# Fitting a minibinder to sarcosine oxidase subunit gamma

Our target is sarcosine oxidase subunit gamma from Phytoactinopolyspora mesophila, possibly just one domain of it. The site we are considering is a surface of strands and neighboring loops, with both hydrophobic and charged side chains.

Target sequence: MSIRRGSACVSEMMMTDCTSLAKLLIRAEPGGAHDVALGVPLGRAVRVQDGVLAVRTVPDAWMLLTSPDSLGLVQRRMQTLADGTFASVVDVSHGYTLARLTGTGAASVLARVCSMNLTHRAMPDGTAFRTLVAGVVATVIRDDENAAASYLVQCDRSYGRYMMDVLTDAAAGAAVTRH

Starting binder, a minibinder of 63 residues: QFRPPASEELFALQAEFLRNFAKMKGVKISDEQLRDFLTGRNGEFDSFDDYISRFEEYLEELR

In silico complex, binder last:
Amino acid sequence: MSIRRGSACVSEMMMTDCTSLAKLLIRAEPGGAHDVALGVPLGRAVRVQDGVLAVRTVPDAWMLLTSPDSLGLVQRRMQTLADGTFASVVDVSHGYTLARLTGTGAASVLARVCSMNLTHRAMPDGTAFRTLVAGVVATVIRDDENAAASYLVQCDRSYGRYMMDVLTDAAAGAAVTRH
Amino acid sequence: QFRPPASEELFALQAEFLRNFAKMKGVKISDEQLRDFLTGRNGEFDSFDDYISRFEEYLEELR
């Protein structure tokens, strides 16, 4: 019975490199057309339509994450709302790295490299905030998949390899301490 | 006992969010008050909703 000694619950964690997702940055006035259309409270990440996750960590900006195939349509919709305003809609897909950690062990992996202040004990589905992950400024987003706990970690592209290595090492370290 | 955030960089990130939240609620708050709120906790709260509720209570005390 040693081969499944609760390790399915504890060692079930998958890390996926999601850097290929399209990323659209909207800067717009609070209360304007983008705010109304997206409906994302500050500190939240909301599925605003099929395959689009909208993230708001500051009052006047939204990060939309979607498939590369959907980028053109989503960008046109958001640009239509921006026409005649001071709002901007910018494809920033190449500026950020994005990792996903899914499973019952994901919070424990993040806890190894992220401050205990807010992240793994107090972060319900749809929470988003900026913090330090292994000394790097990152946005941490709870976005559950099929009822499984799931976290996105987004950081500046210049730290992408470092971030992936750190999260991989943290996942390996968590698996070892379970033995 | 109260302990500060692990670093000034972490304090700045946490304070940025809380200051923006206070602004949306129409409450002015200083860096000293933000540090006061944050040093009363060392990662101890039940949930994000509880964290926000405690901060809203703090803001009401600042009236």
């Amino acid at each position: 019975m040693s081969i499944r000694r609760g390790s399915a619950c504890v060692s079930e964690m998958m890390m996926t490199d999601c850097t290929s997702l399209a990323k659209l940055l909207i800067r717009a006035e609070p209360g304007g057309a983008h705010d109304v259309a997206l409906g994302v409270p500050l500190g939240r990440a909301v599925r605003v339509q099929d395959g689009v996750l909208a993230v708001r960590t500051v009052p006047d900006a939204w990060m939309l994450l979607t498939s590369p195939d959907s980028l053109g349509l989503v960008q046109r919709r958001m640009q239509t709302l921006a026409d005649g305003t001071f709002a901007s809609v910018v494809d920033v897909s190449h500026g950020y790295t994005l990792a996903r950690l899914t499973g019952t062990g994901a919070a424990s992996v993040l806890a190894r490299v992220c401050s205990m202040n807010l992240t793994h004990r107090a972060m319900p589905d749809g929470t988003a905030f900026r913090t330090l992950v292994a000394g790097v400024v990152a946005t941490v987003i709870r976005d559950d998949e099929n009822a499984a706990a799931s976290y996105l970690v987004q950081c500046d592209r210049s730290y992408g390899r470092y971030m992936m290595d750190v999260l991989t090492d943290a996942a390996a370290g968590a698996a070892v301490t379970r033995h | 006992q109260f302990r500060p955030p692990a670093s000034e960089e972490l304090f700045a990130l946490q304070a940025e969010f809380l200051r923006n939240f206070a602004k949306m609620k129409g409450v002015k708050i200083s860096d000293e008050q933000l540090r006061d709120f944050l040093t009363g906790r060392n990662g101890e709260f039940d949930s994000f909703d509880d964290y926000i509720s405690r901060f809203e209570e703090y803001l009401e005390e600042l009236r």

Every structure and binding outcome here is a computer prediction, not a measurement. We compare each candidate with the parent sequence, meaning the best design so far, and all substitutions are in the binder. At the outset, the binder has no reliable predicted position on the target.

## The first helix and the loop around Phe45

Do Glu9→Gln, Phe17→Met and Met24→Phe in the first helix, with Phe45→Tyr in a loop, make a better binder? No, the prediction is a worse one. Together they remove a negative charge, exchange an aromatic and a flexible side chain, and add a hydroxyl. Neither version docks reliably, so contacts cannot explain the loss.

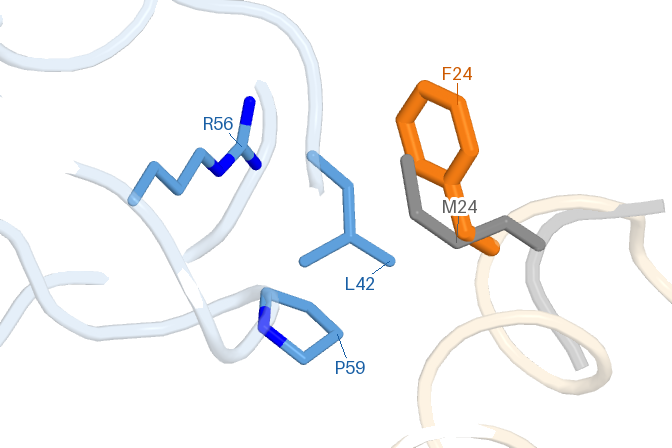
Met24→Phe beside target Leu42, Arg56 and Pro59, with the old side chain gray, the new one orange and target residues blue. Dashes in these pictures mark polar contacts in a single prediction; a bond that most other predictions lack is treated as absent in the text.

If Asn20→Ile and Phe45→Tyr were the only differences from the parent sequence, would binding remain the same? No, it is predicted to decrease. A polar helix position turns hydrophobic and the loop ring gains a hydroxyl, but the placement stays uncertain. Tyr45 has appeared in both losses, though never alone, so we cannot blame it.

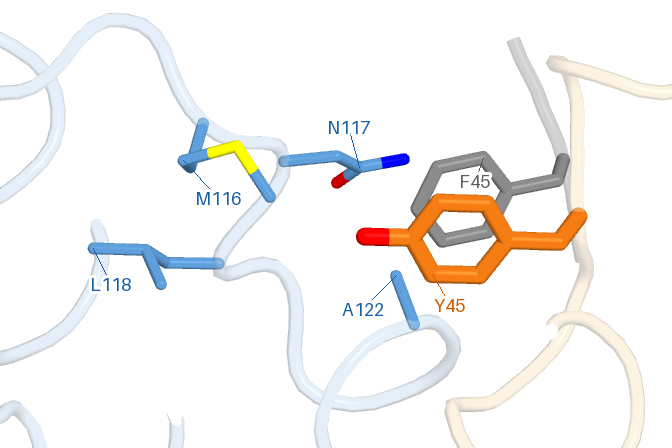
Phe45→Tyr with target Met116, Asn117, Leu118 and Ala122.

Would you estimate that Leu13→Tyr, Phe17→Ile, Met24→Glu and Gly43→Lys improve, impair or maintain binding? They likely impair it. Three hydrophobic helix positions change shape or polarity, and a flexible loop glycine becomes a charged residue. With no dependable complex to inspect, the cause remains open.

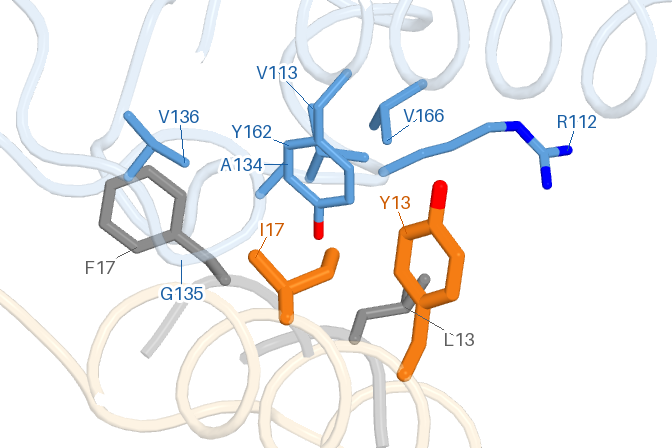
Leu13→Tyr and Phe17→Ile near target Val113, Val136 and Tyr162, with the old binder overlaid on the new pose.

Does pairing Phe17→Trp with Asn20→Ile give a better binder? No, a worse one is predicted. These positions lie about a helical turn apart, so one face becomes bulkier and greasier. Extra hydrophobic surface generally helps only where it fits, and no convincing fit emerges here.

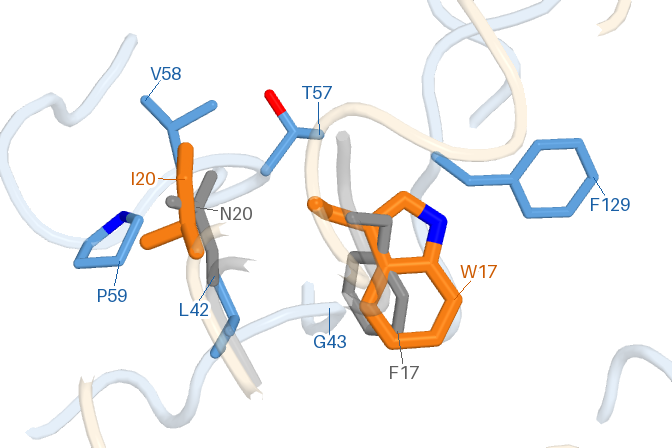
Phe17→Trp and Asn20→Ile with target Leu42, Gly43, Pro59 and Phe129.

With only Glu9→Asp and Phe17→Tyr changed, would binding stay the same? No, we expect it to fall. Aspartate keeps the negative charge on a shorter arm, while tyrosine gives the ring a polar tip. Again, there are no trustworthy contacts to tell us which matters.

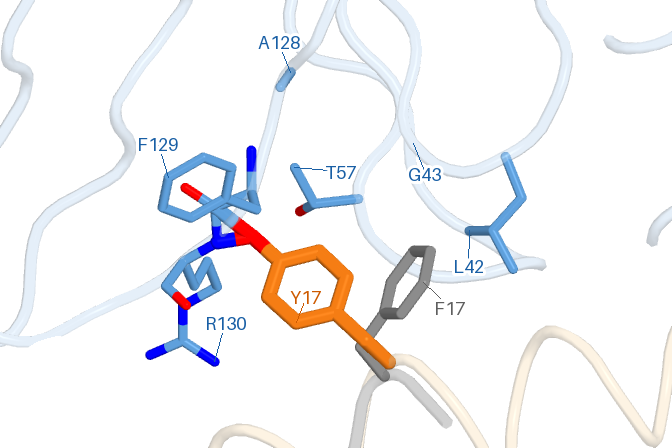
Phe17→Tyr with target Leu42, Gly43, Phe129 and Arg130.

Should Phe45→Met and Ser47→Tyr improve, impair or maintain binding? They probably impair it. In effect, an aromatic ring moves two places along the loop leading into the third helix. The binder still finds no definite placement, and the loss goes unexplained.

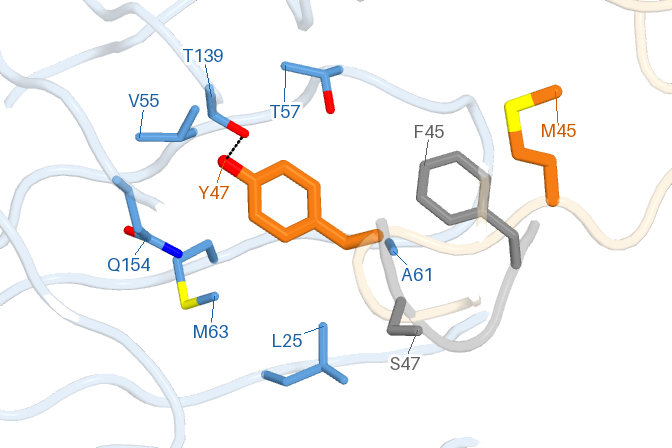
Ser47→Tyr and Phe45→Met near target Val55, Thr57 and Met63, with the old binder overlaid on the new pose.

## Along the first helix and its flanks

Does Leu10→Ile alone make a better binder? No, it makes a worse one in the prediction. Isoleucine is the same size as leucine but branches closer to the backbone, which helices tolerate less well. That might contribute, although neither version supplies reliable contacts.

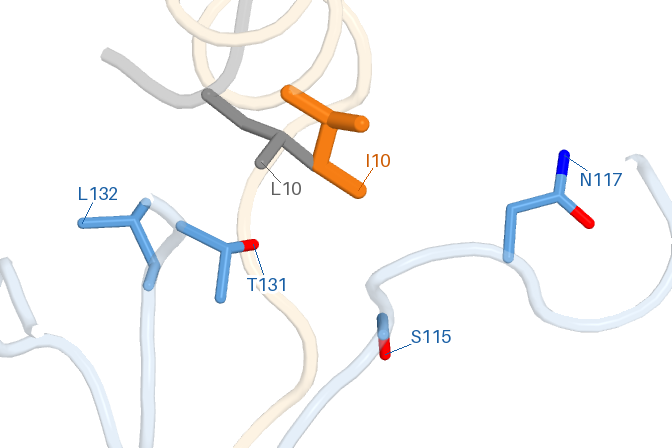
Leu10→Ile with target Ser115, Asn117, Thr131 and Leu132.

If Asn20→Ser and Tyr51→Phe were the only differences, would binding remain the same? Yes, it is expected to stay about the same. Position 20 shrinks but stays polar, and a ring in the third helix loses its hydroxyl. The docking remains unresolved, and we keep the parent sequence.

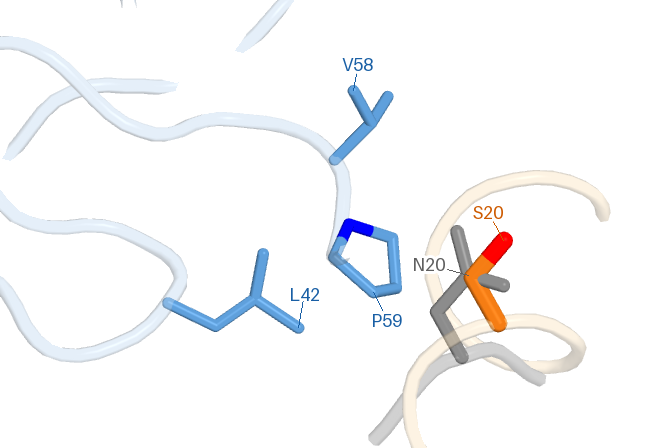
Asn20→Ser with target Leu42, Val58 and Pro59.

What is your estimate for Ser7→Glu with Asn20→Glu: improved, impaired or maintained binding? Likely impaired. Both add negative charge, one just before the first helix and one within it. Without a settled arrangement, we cannot point to any particular repulsion.

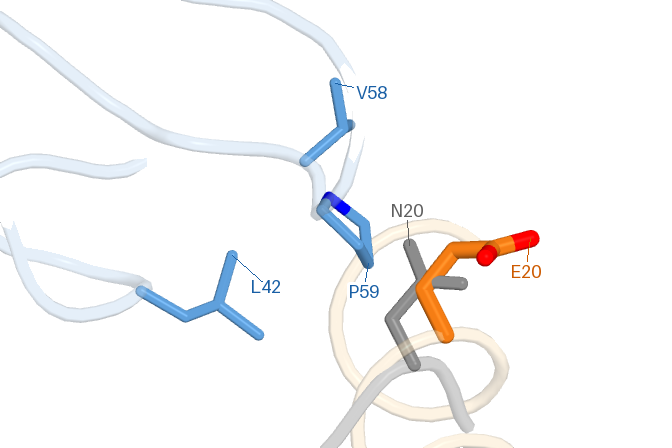
Asn20→Glu with target Leu42, Val58 and Pro59.

Does Glu9→Arg, in the first helix, make a better binder? Yes, the prediction says it does. Where the glutamate version had no reliable placement, Arg9 lies against target Leu132 and hydrogen bonds to the backbone of target Gly135. Arginine offers both a long hydrocarbon stem and a hydrogen-bonding tip, and either might help it settle here. Arg9 joins the parent sequence.

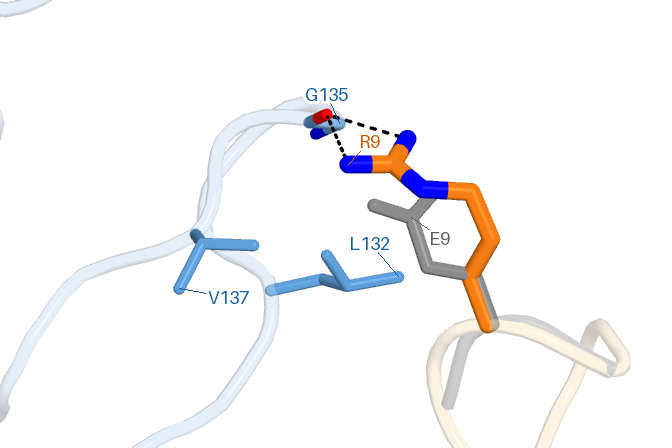
Glu9→Arg with target Leu132, Gly135 and Val137.

## The N terminus and the helical faces

Were Gln1→Ser the only difference, would binding remain the same? No, it is computed to decrease. Gln1, at the tip of the N-terminal loop, has no persistent target contact in the parent sequence, yet with serine the whole placement becomes uncertain. The contacts do not account for this.

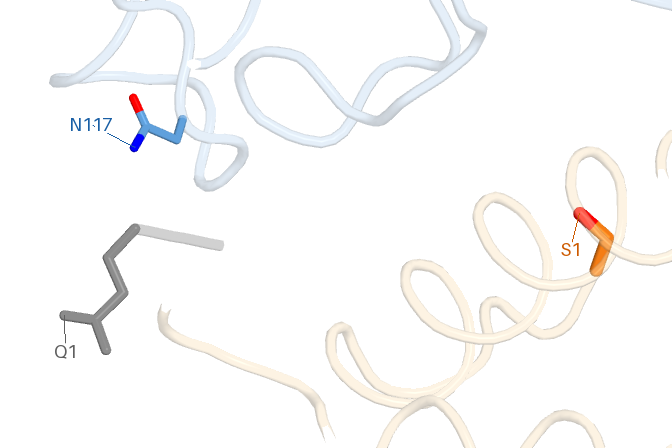
Gln1→Ser near target Asn117, with the variant overlaid on the earlier design's pose.

Would you expect Asn20→Met and Phe48→Val to improve, impair or maintain binding? They likely impair it. In the parent sequence, Asn20 rests against target Pro59. Phe48, in the third helix, touches target Thr127 and forms a backbone-to-backbone hydrogen bond with target Ala122. The candidate loses its reliable docking. Valine can still make backbone bonds, so the missing ring is a plausible cause, but we cannot separate it from Met20.

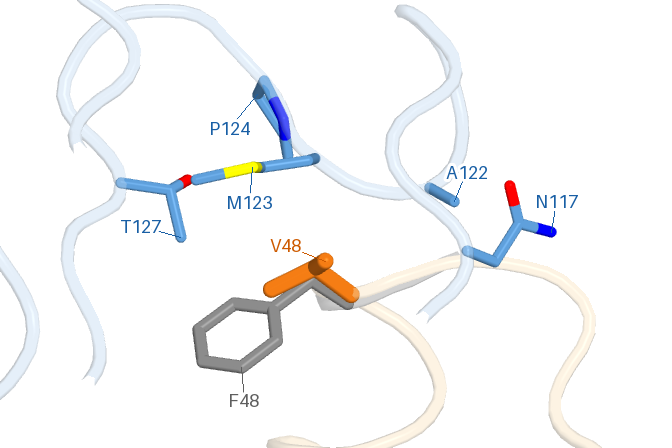
Phe48→Val near target Ala122, Pro124 and Thr127, with the variant overlaid on the earlier design's pose.

Does Arg9→Met make a better binder? No, predicted binding is essentially no different. Methionine keeps the contact with target Leu132 but gives up the hydrogen bond to target Gly135. We can infer that a long side chain against the leucine, free of negative charge, matters more than that bond or a positive charge. The parent sequence retains arginine.

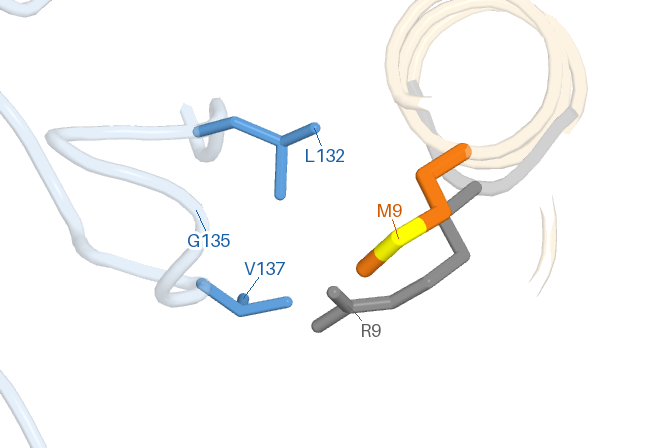
Arg9→Met with target Leu132, Gly135 and Val137.

If Gln1→Met, Phe2→Tyr, Leu10→Val and Leu13→Met were the only differences, would binding hold steady? No, it is predicted to drop sharply. In the parent sequence, the first two residues make no lasting target contact, and Leu10 only grazes target Ser115, Thr131 and Leu132. Leu13, however, nestles among target Arg130, Thr131, Leu132 and Val137. The candidate no longer docks convincingly. Disturbing that snug leucine is a reasonable suspicion, though no substitution is isolated.

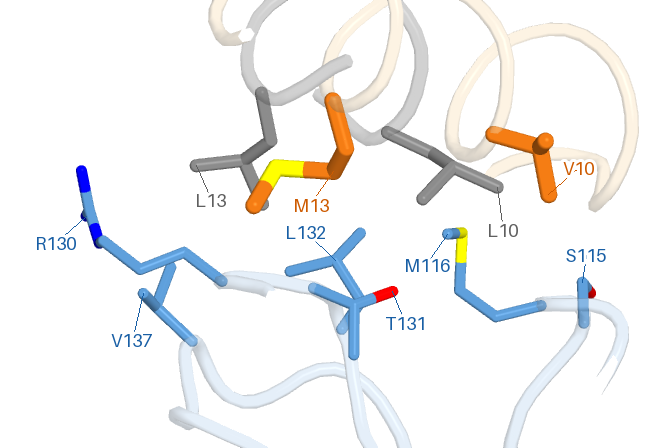
Leu13→Met and Leu10→Val with target Ser115, Arg130, Thr131, Leu132 and Val137.

Do you estimate that Leu10→Glu and Leu62→Ile improve, impair or maintain binding? They likely improve it, and by a large margin. Leu10 made only glancing contact. Glu10 sits against target Met116 and Thr131, and hydrogen bonds to Thr131 and the backbone of target Leu132. Elsewhere, binder Phe2 now reaches target Phe129, and binder Phe48 meets target Gly43.

Position 62, in the third helix, has no stable target contact either way. A carboxylate finding polar partners that leucine could not use is therefore the likelier explanation, although the pair is only tested together. Both substitutions are carried forward.

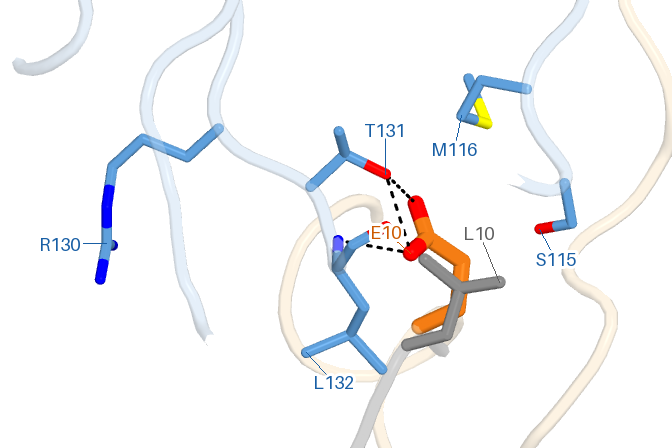
Leu10→Glu with target Ser115, Met116, Thr131 and Leu132.

## The three helices and the surface around target Leu42

Do Phe21→Tyr, Leu34→Ile, Arg41→His and Ile52→Leu make a better binder? Yes, they are predicted to. Position 21, in the first helix, leans on target Leu42 with either ring. Positions 34 and 41 in the second helix and 52 in the third make no consistent target contact before or after. What is new is a salt bridge between the unchanged binder Asp49 and target Arg44. The group may subtly adjust how the helices sit, but no single member can take the credit. All four enter the parent sequence.

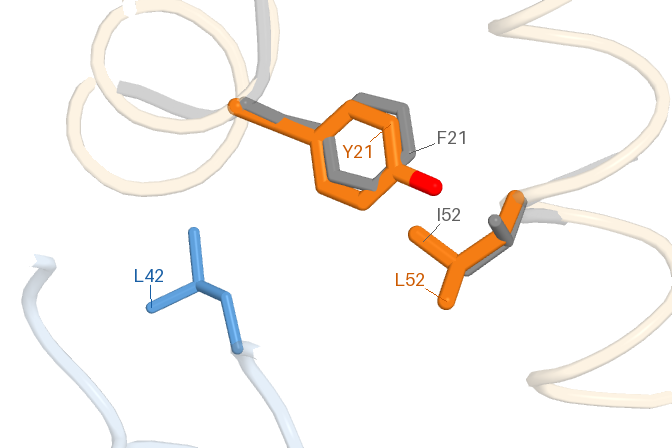
Phe21→Tyr and Ile52→Leu, with target Leu42.

If Gln1→Glu and Phe17→Pro were the only differences, would binding remain the same? No, a steep decrease is predicted. In the parent sequence, the backbone of Gln1 now hydrogen bonds to target Asn117, and Phe17 covers target Leu42 and Gly43. The candidate sits differently: Glu1 has no lasting contact, and Pro17 meets target Val136 and Tyr162 instead. Proline removes the ring and lacks the backbone NH that a helix needs, so it probably contributes, though Glu1 may too.

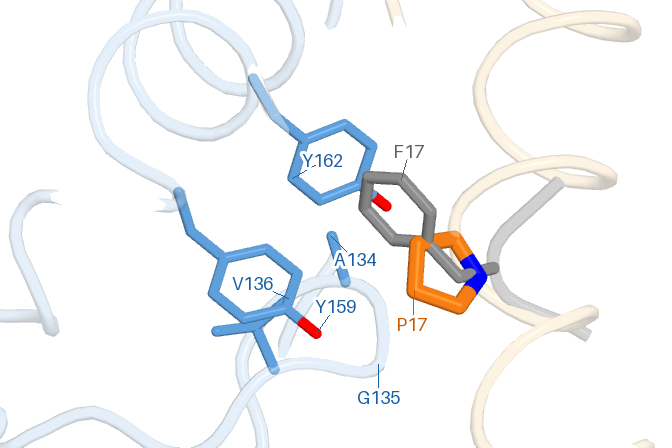
Phe17→Pro near target Val136, Tyr159 and Tyr162, with the old binder overlaid on the new pose.

Would Leu13→Val, Glu16→Ile, Phe17→Trp and Phe48→Glu improve, impair or maintain binding? They likely impair it severely. In the parent sequence, Leu13 fits beside target Leu132 and Val137, Glu16 forms a salt bridge with target Arg130, and Phe17 lies over target Leu42 and Gly43. Phe48 touches target Gly43, Thr127 and Phe129. The candidate shortens the leucine, removes the salt-bridging charge, enlarges one ring and replaces the other with an acid. No dependable docking survives, and any of these could be responsible.

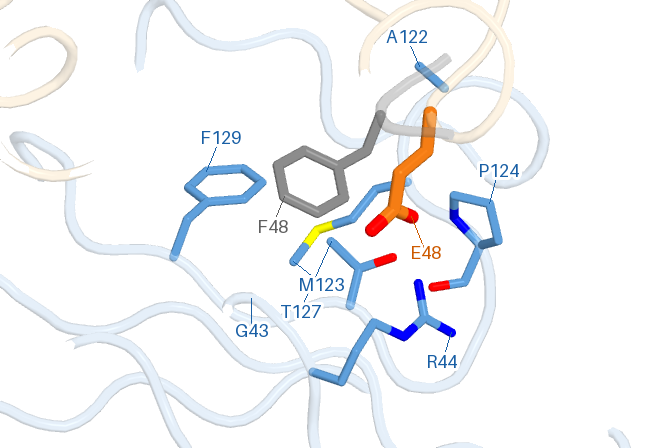
Phe48→Glu near target Gly43, Arg44, Thr127 and Phe129, with the variant overlaid on the earlier design's pose.

## The interface as a whole

The best design carries Glu9→Arg, Leu10→Glu, Phe21→Tyr, Leu34→Ile, Arg41→His, Ile52→Leu and Leu62→Ile. Its predicted binding is far better than that of the start, and its interface is modelled with confidence.

Final sequence: QFRPPASEREFALQAEFLRNYAKMKGVKISDEQIRDFLTGHNGEFDSFDDYLSRFEEYLEEIR

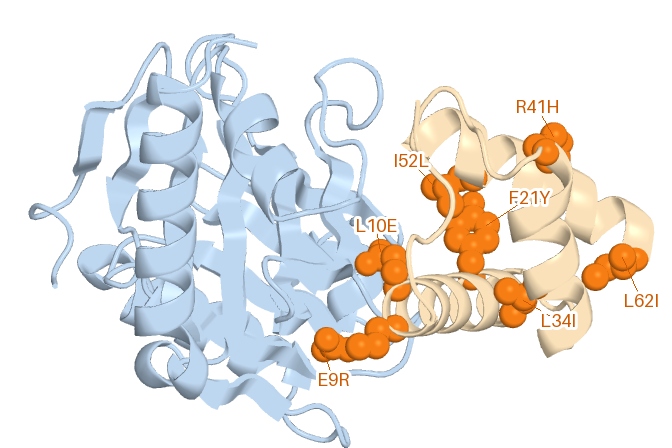
The whole final complex, with the target pale blue, the binder pale orange and side chains that differ from the start shown as orange spheres.

So what does this target want? The predictions favor a first helix that combines hydrophobic fit with well-placed polar groups. Position 9 does well with a long side chain, arginine or methionine, against target Leu132. Position 10 appears to suit glutamate, which can hydrogen bond at target Thr131 and Leu132. Leu13 fits beside target Val137, and the acidic Glu16 pairs with target Arg130. Farther along, Phe17, Asn20, Tyr21 and Met24 cover the patch formed by target Leu42, Gly43 and Pro59.

Around that helix, the favored design has an aromatic Phe48 against target Thr127 and Phe129, Ser47 beside target Ala122, and an acidic Asp49 facing target Arg44. At the N terminus, Phe2 meets target Met116 and Phe129, while Gln1 and Arg3 hydrogen bond to target Asn117 and Ser115, respectively.

The predictions argue against glutamate at position 9 and serine at position 1, and against isoleucine at position 10 in the starting binder. They also discourage proline within the first helix and replacing Leu13, Phe17 or Phe48, although those warnings come only from candidates with several substitutions at once.